Target, an HTH-like domain-containing protein from Flavobacterium: MSIAELGVILSDMYNNSPKEDAALMIRLFGIRYAAEIKKDNYSNEEIMKASGISNLYLNELSKGLKLSEYVSPKQL

Starting binder, an antibody Fv: VH: QVQLQESGPGLVKPSQTLSLTCSFSGFSLSTYDVGVGWIRQPSGKGLEWLAYIGRDDKKEYNPSLKSRLTISKDTSKNQVSLKITSVTAADTAVYFCARSLPFGSGYWGQGTLVTVSS VL: DIQMTQSTSSLSASVGDRVTITCRASQRIKKHLAWYQQKPGKAVKLLIYYVTLLQSGVPSRFSGSGSGTDYTLTISSLQQEDFATYFCQQNNKYPWTFGQGTKLEIK

Predicted complex (target, then binder):
């Protein structure tokens, strides 16, 4: 998947979830797409930029990528 | 690079089962939100979405055809199969497979013509 | 099911024209709207997804707009290779559904 495709997925997860879950969706995205991000060596900054989400949430994406080493998400 | 190719029987008799295979490369069905969809087009007509299969055997069917459709995958071969039972002349169409993301189908096969005729 | 309506089935235009193709959904689709181009003998090509985003390799003369139920595809300066049939598609809810298509013909 491209950075643009990943960015749209992240934007949609963040903006179309309940407000109380929005930041958690960034972590969930990092868990679900860690392999794709690592495979193509994408930077977290590029993905956040493509999503249009504030860079203040960059650490949430990083936490999701780290959590992917310990957990697997359920299929939605 | 993403590539898909359909294969099918060309000609099928009425009441038989139509079996289609999509062979793909450049992506995996083990990726979240990445799947293969099937779309058909009767000659001179529009596009009709049929089915989707994704990670963990997530399946979606067009409800107008659901009783006749079965989608399956063989991840070891990078193949997806679609079966349509009890075919009629109305099932004559070009059949496409495509890599589908939540926001659209970015890569399509060239299509395979299936004719239902006695 | 969400019905997608393209009110114009055929449109004649000349090279260099600005062309607008419209698409209406039977209910709101949260910007889950894509545009496809189909030419005879060629694979179907995704042009635009999420209303406004260009698929890789699609010329910048293509643009999309809209919200709610009303969406448009615009070709700012029509080229010879743009004569084709254009379909909109909603991907907000299964089953995914297409408009019936708009055939763009040379005048």
């Amino acid at each position: 998947m491209s950075i643009a495709e990943l960015g749209v997925i992240l934007s949609d997860m963040y903006n179309n979830s309940p407000k109380e879950d929005a930041a958690l969706m960034i972590r969930l995205f990092g868990i679900r797409y860690a392999a794709e991000i690592k495979k193509d060596n994408y930077s977290n900054e590029e993905i956040m930029k493509a999503s249009g989400i504030s860079n203040l949430y960059l650490n949430e994406l990083s936490k999701g990528l780290k959590l992917s080493e310990y957990v697997s998400p359920k299929q939605l | 690079q993403v590539q898909l190719q359909e294969s099918g029987p060309g000609l099928v008799k009425p009441s038989q089962t139509l079996s289609l295979t999509c062979s793909f490369s450049g992506f995996s069905l083990s990726t979240y939100d990445v799947g293969v969809g099937w779309i058909r087009q009767p000659s001179g007509k529009g596009l009709e979405w049929l089915a989707y299969i994704g990670r963990d055997d997530k399946k979606e069917y067009n409800p107008s055809l659901k009783s006749r459709l079965t989608i399956s995958k063989d991840t070891s071969k990078n193949q997806v199969s679609l079966k349509i039972t009890s075919v009629t002349a109305a099932d004559t169409a070009v059949y496409f497979c495509a890599r589908s993301l939540p926001f659209g189908s970015g890569y399509w096969g060239q299509g395979t013509l299936v004719t239902v005729s006695s | 099911d969400i019905q997608m309506t393209q009110s114009t089935s055929s449109l004649s235009a000349s090279v260099g024209d600005r062309v607008t193709i419209t698409c209406r959904a039977s209910q709101r689709i949260k910007k889950h709207l894509a545009w496809y181009q189909q030419k005879p003998g060629k694979a179907v090509k995704l042009l635009i997804y999420y209303v406004t985003l260009l698929q890789s390799g699609v010329p910048s003369r293509f643009s999309g707009s809209g919200s709610g139920t009303d969406y448009t595809l615009t070709i700012s300066s029509l080229q010879q290779e743009d004569f084709a049939t254009y379909f909109c598609q909603q991907n907000n809810k299964y089953p995914w559904t297409f408009g019936q298509g708009t055939k763009l013909e040379i005048k």

The site is a mostly helical face of the target, with loop residues from both ends of its chain. Target Val8 and Ile9 form a hydrophobic patch, flanked by the acidic Glu5 and Asp12, which meets CDR-H3 and the light chain. Target Arg32, Tyr33, Glu36 and Pro73 face CDR-H1, and target Gln75 faces CDR-H2. Numbering is sequential along each chain and follows no antibody scheme. All structures and binding effects here are computed, not measured.

Round 1 tries heavy-chain Val36Ile, and binding-wise the variant is predicted to be unchanged. This CDR-H1 position has no lasting contact with the target as either valine or isoleucine. Elsewhere, heavy-chain Leu101 loses its contact with target Met1 at no evident cost. The starting design remains the incumbent, meaning the best design so far and the one each new mutation is made on.

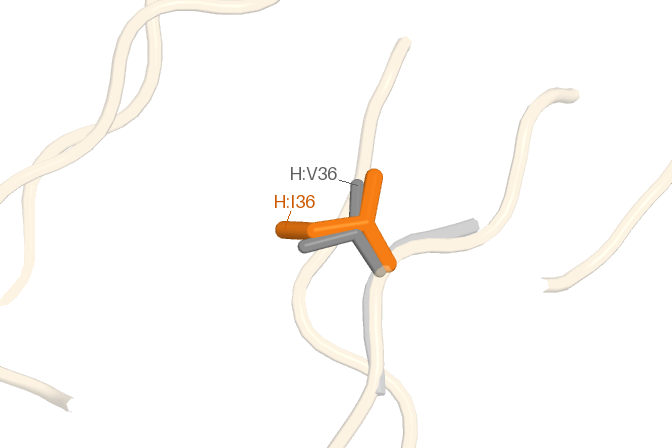
Heavy-chain Val36Ile, with the old side chain gray and the new one orange; target residues, blue in close-ups, are too distant to be drawn here. Throughout, dashed lines are the polar contacts of just the one model drawn; the text goes by what most predictions agree on, which may be fewer bonds.

In round 2, heavy-chain Asp33Ser/light-chain Leu53Ile is worth a look, because it doesn't move predicted binding. In CDR-H1, serine gives up the aspartate's salt bridge to target Arg32 but keeps the hydrogen bond to target Tyr33. In CDR-L2, isoleucine only grazes target Val8, where leucine rests against it. The salt bridge seems dispensable, though the two mutations could offset each other. Neither is kept.

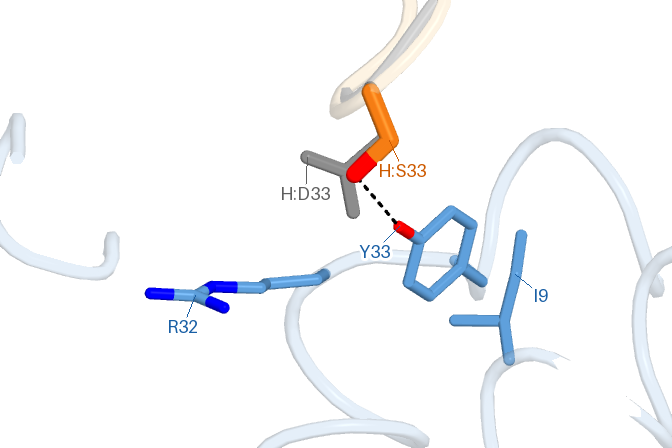
Heavy-chain Asp33Ser, with target Ile9, Arg32 and Tyr33.

Round 3's variant, light-chain Tyr49Phe, is predicted to perform on par with the incumbent. Without its hydroxyl, this framework ring still lies against target Val8 and also reaches Ala4. Meanwhile, heavy-chain Asp33 loses its salt bridge to target Arg32, and light-chain His32 its hydrogen bond to target Asp12. The gain and losses may balance, and the incumbent stays.

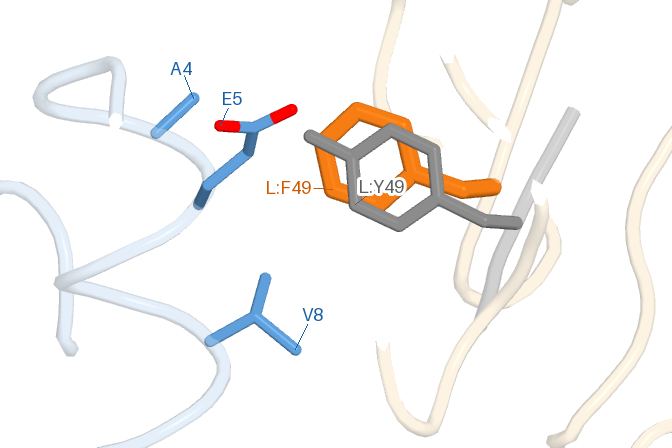
Light-chain Tyr49Phe, with target Ala4, Glu5 and Val8.

If heavy-chain Thr31Leu/Asp33Tyr is introduced, as in round 4, binding is expected to weaken sharply. In the incumbent, the threonine touches and hydrogen-bonds to target Glu36, while the aspartate engages target Arg32 and Tyr33. The variant cannot be placed reliably on the target, so its contacts are unknown. Bulkier, less polar side chains plausibly suit this polar area poorly, but the round does not separate the two. Both are dropped.

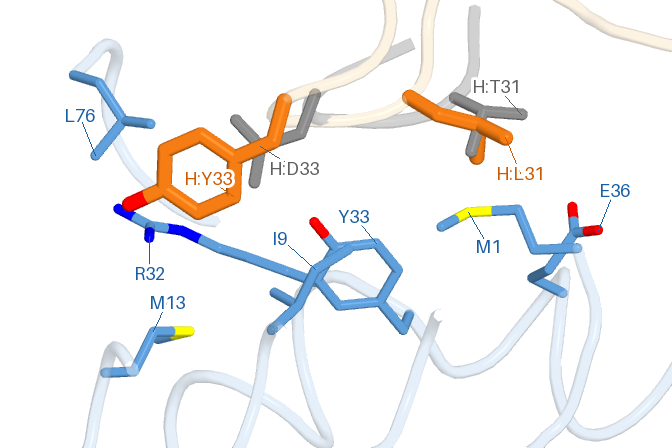
Heavy-chain Thr31Leu/Asp33Tyr, with target residues including Arg32, Tyr33 and Glu36.

In round 5, predicted binding under heavy-chain Phe103Arg is severely impaired. The CDR-H3 phenylalanine covers target Val8 and Ile9, whereas the arginine variant yields no trustworthy model of the complex. The likely cause is that a flexible, charged side chain cannot replace a ring on a hydrophobic patch, even with acidic residues nearby. Phenylalanine stays.

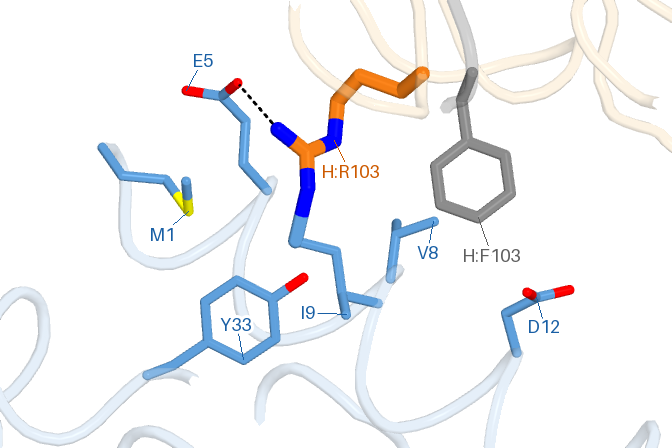
Heavy-chain Phe103Arg, with target residues including Glu5, Val8, Ile9 and Asp12.

Round 6 tries heavy-chain Phe103Ser/light-chain Tyr50Leu, and binding-wise the variant is predicted to be greatly impaired. It removes the CDR-H3 ring from target Val8 and Ile9 and the CDR-L2 ring from target Val8, and its position on the target is uncertain. Lost aromatic cover is a reasonable explanation, although neither mutation's share can be read from the pair. Neither carries forward.

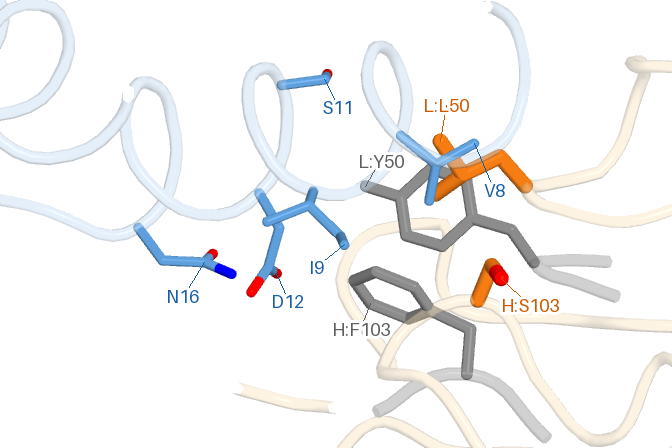
Heavy-chain Phe103Ser/light-chain Tyr50Leu, with target residues including Val8, Ile9 and Asp12.

Heavy-chain Tyr32Ala, in round 7, merits a look because it impairs predicted binding. This CDR-H1 tyrosine nestles among target Arg32, Tyr33 and Pro73, linking a helix to the C-terminal loop. A methyl group presumably cannot fill that space, though there is no dependable structure of the variant to confirm it. The tyrosine is retained.

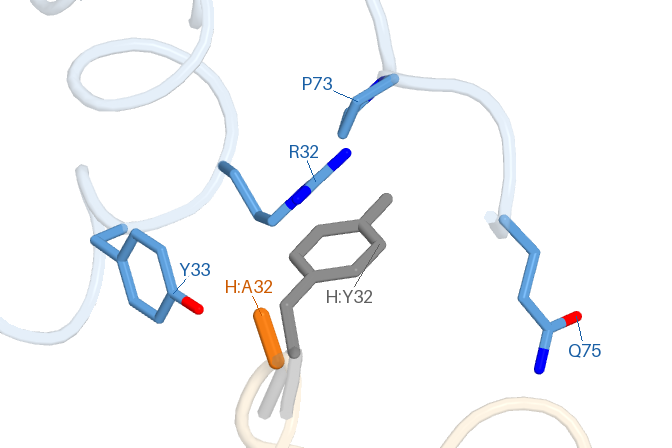
Heavy-chain Tyr32Ala, with target Arg32, Tyr33, Pro73 and Gln75.

Against the target, round 8's light-chain Tyr49Ile variant is computed to perform about as well as the incumbent. Isoleucine takes over the tyrosine's contact with target Val8, while light-chain His32 loses its hydrogen bond to target Asp12. This framework position appears not to need a ring, but the mutation is not adopted.

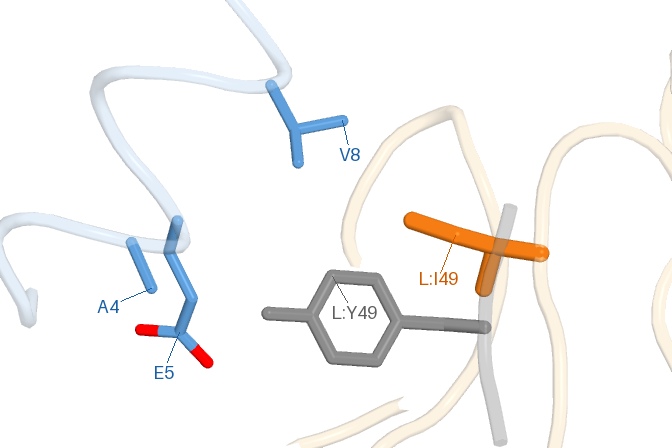
Light-chain Tyr49Ile, with target Ala4, Glu5 and Val8.

When light-chain Leu53Met is introduced in round 9, binding is expected to improve. Leucine and methionine both sit against target Val8, so the contacts do not explain the gain. The unbranched, more flexible methionine may simply settle better on the same surface. This variant becomes the incumbent.

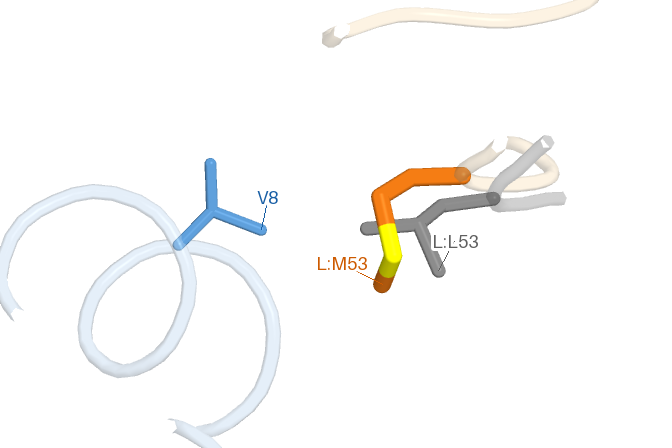
Light-chain Leu53Met, with target Val8.

In round 10, predicted binding under light-chain Tyr49Phe is preserved, now alongside light-chain Met53. Tyrosine contacts target Val8, and phenylalanine extends that to target Ala4 and Glu5. As in round 3, a broader footprint here brings no clear benefit, and the incumbent stands.

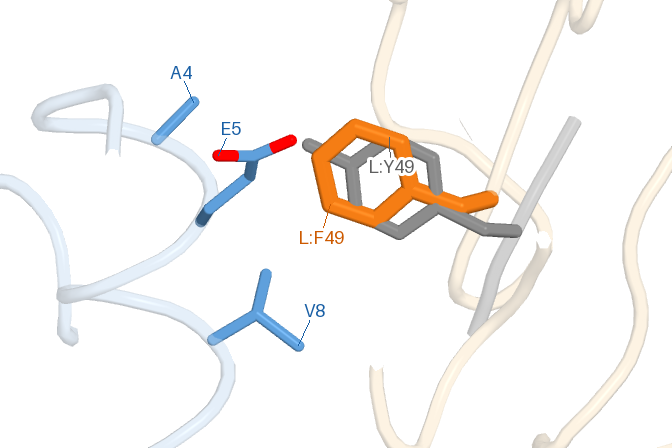
Light-chain Tyr49Phe, with target Ala4, Glu5 and Val8.

Round 11 tries heavy-chain Asp33Tyr alone, and binding-wise the variant is predicted to be heavily impaired. In this incumbent the aspartate hydrogen-bonds to target Tyr33; with tyrosine, no reliable bound arrangement emerges. Since serine is tolerated in round 2's pair, bulk is a likelier problem than lost charge. This mutation could account for round 4 by itself, which leaves the effect of heavy-chain Thr31Leu unknown. Aspartate stays.

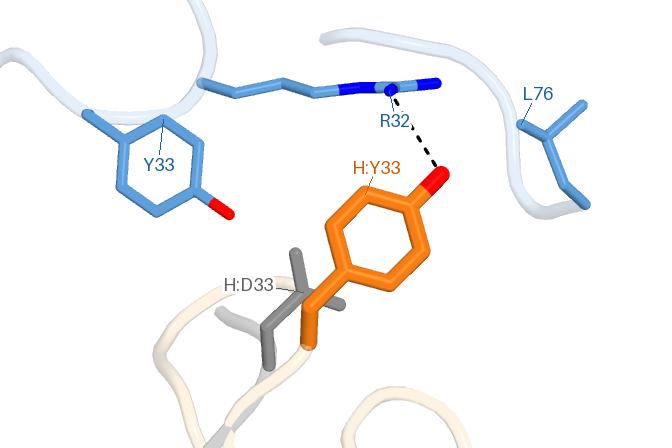
Heavy-chain Asp33Tyr, with target Arg32, Tyr33 and Leu76.

In round 12, heavy-chain Ser100Gln/light-chain Tyr49Leu is worth a look, because it greatly improves predicted binding. Neither serine nor glutamine at this CDR-H3 position holds a contact with the target. The leucine only brushes target Glu5 and Val8, where tyrosine leans on Val8.

The added contacts lie in CDR-H1. Heavy-chain Tyr32 now meets target Gln75 and hydrogen-bonds to the backbone of target Leu76, and the backbone of heavy-chain Asp33 hydrogen-bonds to target Gln75. Heavy-chain Thr31 loses its hydrogen bond to target Glu36. The pair may let the Fv shift toward the target's C-terminal tail, but neither mutation can be credited alone. Both join light-chain Met53 in the new incumbent.

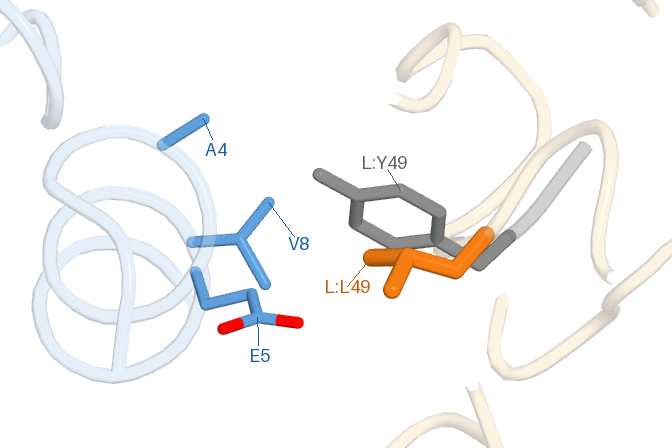
Light-chain Tyr49Leu, with target Ala4, Glu5 and Val8.

Round 13 returns to heavy-chain Asp33Tyr, and the variant is predicted to perform far worse than the incumbent. The aspartate now lies against target Tyr33, hydrogen-bonds to target Tyr33 and Gln75, and also holds Gln75 through its backbone. The tyrosine variant again cannot be positioned with confidence, consistent with a large ring crowding this polar network. It is discarded.

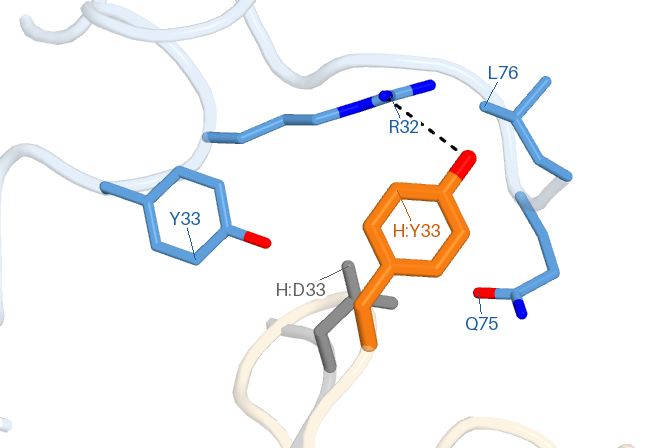
Heavy-chain Asp33Tyr, with target Arg32, Tyr33, Gln75 and Leu76.

If light-chain Met53Val is introduced, as in round 14, binding is expected to improve. Methionine in this incumbent spreads across target Ala4, Glu5 and Val8, whereas valine meets only Val8, so added contact is not the reason. Nor is there a simple size rule, given that methionine outranks leucine in round 9 and isoleucine makes no evident difference in round 2's pair. The preferred shape may depend on the surrounding residues. Valine is carried forward.

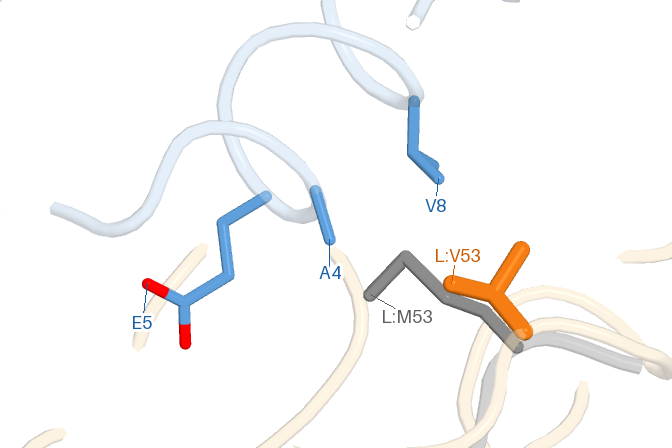
Light-chain Met53Val, with target Ala4, Glu5 and Val8.

In round 15, modelled binding under heavy-chain Val36Ile is preserved. As in round 1, neither side chain steadily engages the target, so the extra carbon appears to matter little in either background. The incumbent keeps valine.

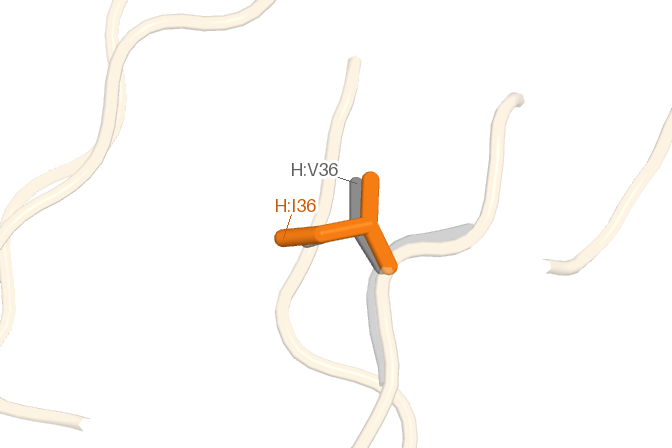
Heavy-chain Val36Ile, with no target residue near enough to be drawn.

Round 16 tries light-chain Tyr50Leu alone, and binding-wise the variant is predicted to be severely impaired. The tyrosine rests on target Val8 and Asp12 and hydrogen-bonds to Asp12, serving both the hydrophobic patch and its acidic edge. Leucine has neither the flat ring nor the hydroxyl, which probably explains the loss, although the variant's own contacts are unresolved. The tyrosine stays.

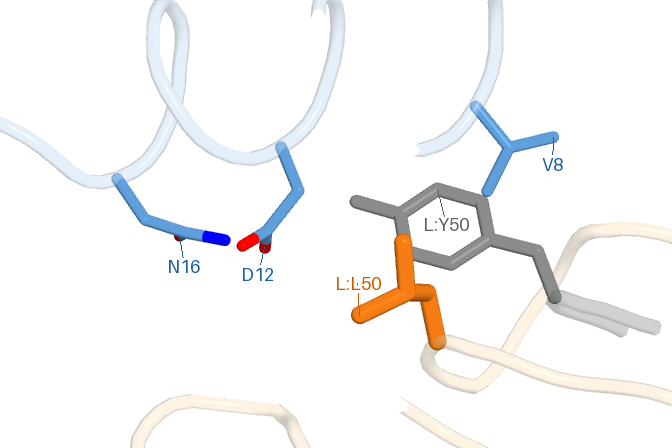
Light-chain Tyr50Leu, with target Val8, Asp12 and Asn16.

The best design overall is the round 14 variant, which differs from the start by heavy-chain Ser100Gln and light-chain Tyr49Leu/Leu53Val. Its predicted binding is far better than the starting design's, and its interface is modelled with confidence.

Its sequence: VH: QVQLQESGPGLVKPSQTLSLTCSFSGFSLSTYDVGVGWIRQPSGKGLEWLAYIGRDDKKEYNPSLKSRLTISKDTSKNQVSLKITSVTAADTAVYFCARQLPFGSGYWGQGTLVTVSS VL: DIQMTQSTSSLSASVGDRVTITCRASQRIKKHLAWYQQKPGKAVKLLILYVTVLQSGVPSRFSGSGSGTDYTLTISSLQQEDFATYFCQQNNKYPWTFGQGTKLEIK

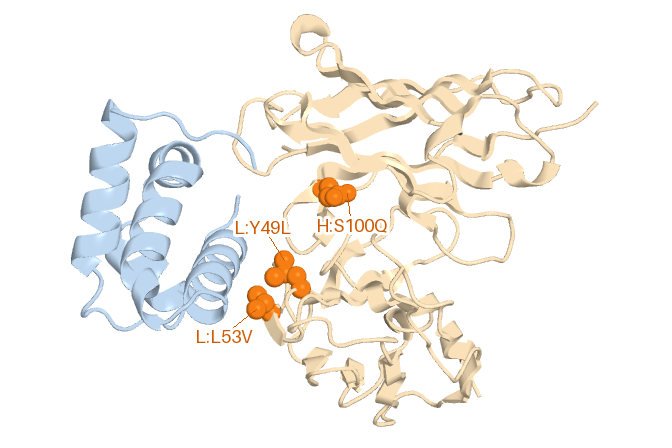
The whole final complex, with the target pale blue, the binder pale orange and the side chains that differ from the start as orange spheres.

For this target, the predictions favor aromatic cover over the hydrophobic patch: heavy-chain Phe103 on target Val8 and Ile9, and light-chain Tyr50 on target Val8 with a hydrogen bond to Asp12. In the best design, the acidic flanks also have polar partners, with heavy-chain Arg99 forming a salt bridge to target Glu5 and light-chain His32 hydrogen-bonding to target Asp12, though neither position is mutated here.

Around target Arg32, Tyr33 and the C-terminal tail, the predictions favor tyrosine at heavy-chain 32 and a small hydrogen-bonding residue, aspartate or possibly serine, at heavy-chain 33. Heavy-chain Arg55, Asp56 and Lys58 add modelled hydrogen bonds to the tail's backbone. Light-chain 49 and 53, beside target Val8, accept several hydrophobic side chains, and the top-ranked combination is leucine and valine respectively, together with heavy-chain Gln100.

The changes to avoid, by these predictions, are arginine in place of heavy-chain Phe103, leucine in place of light-chain Tyr50, trimming heavy-chain Tyr32 to alanine, and a bulky tyrosine at heavy-chain 33.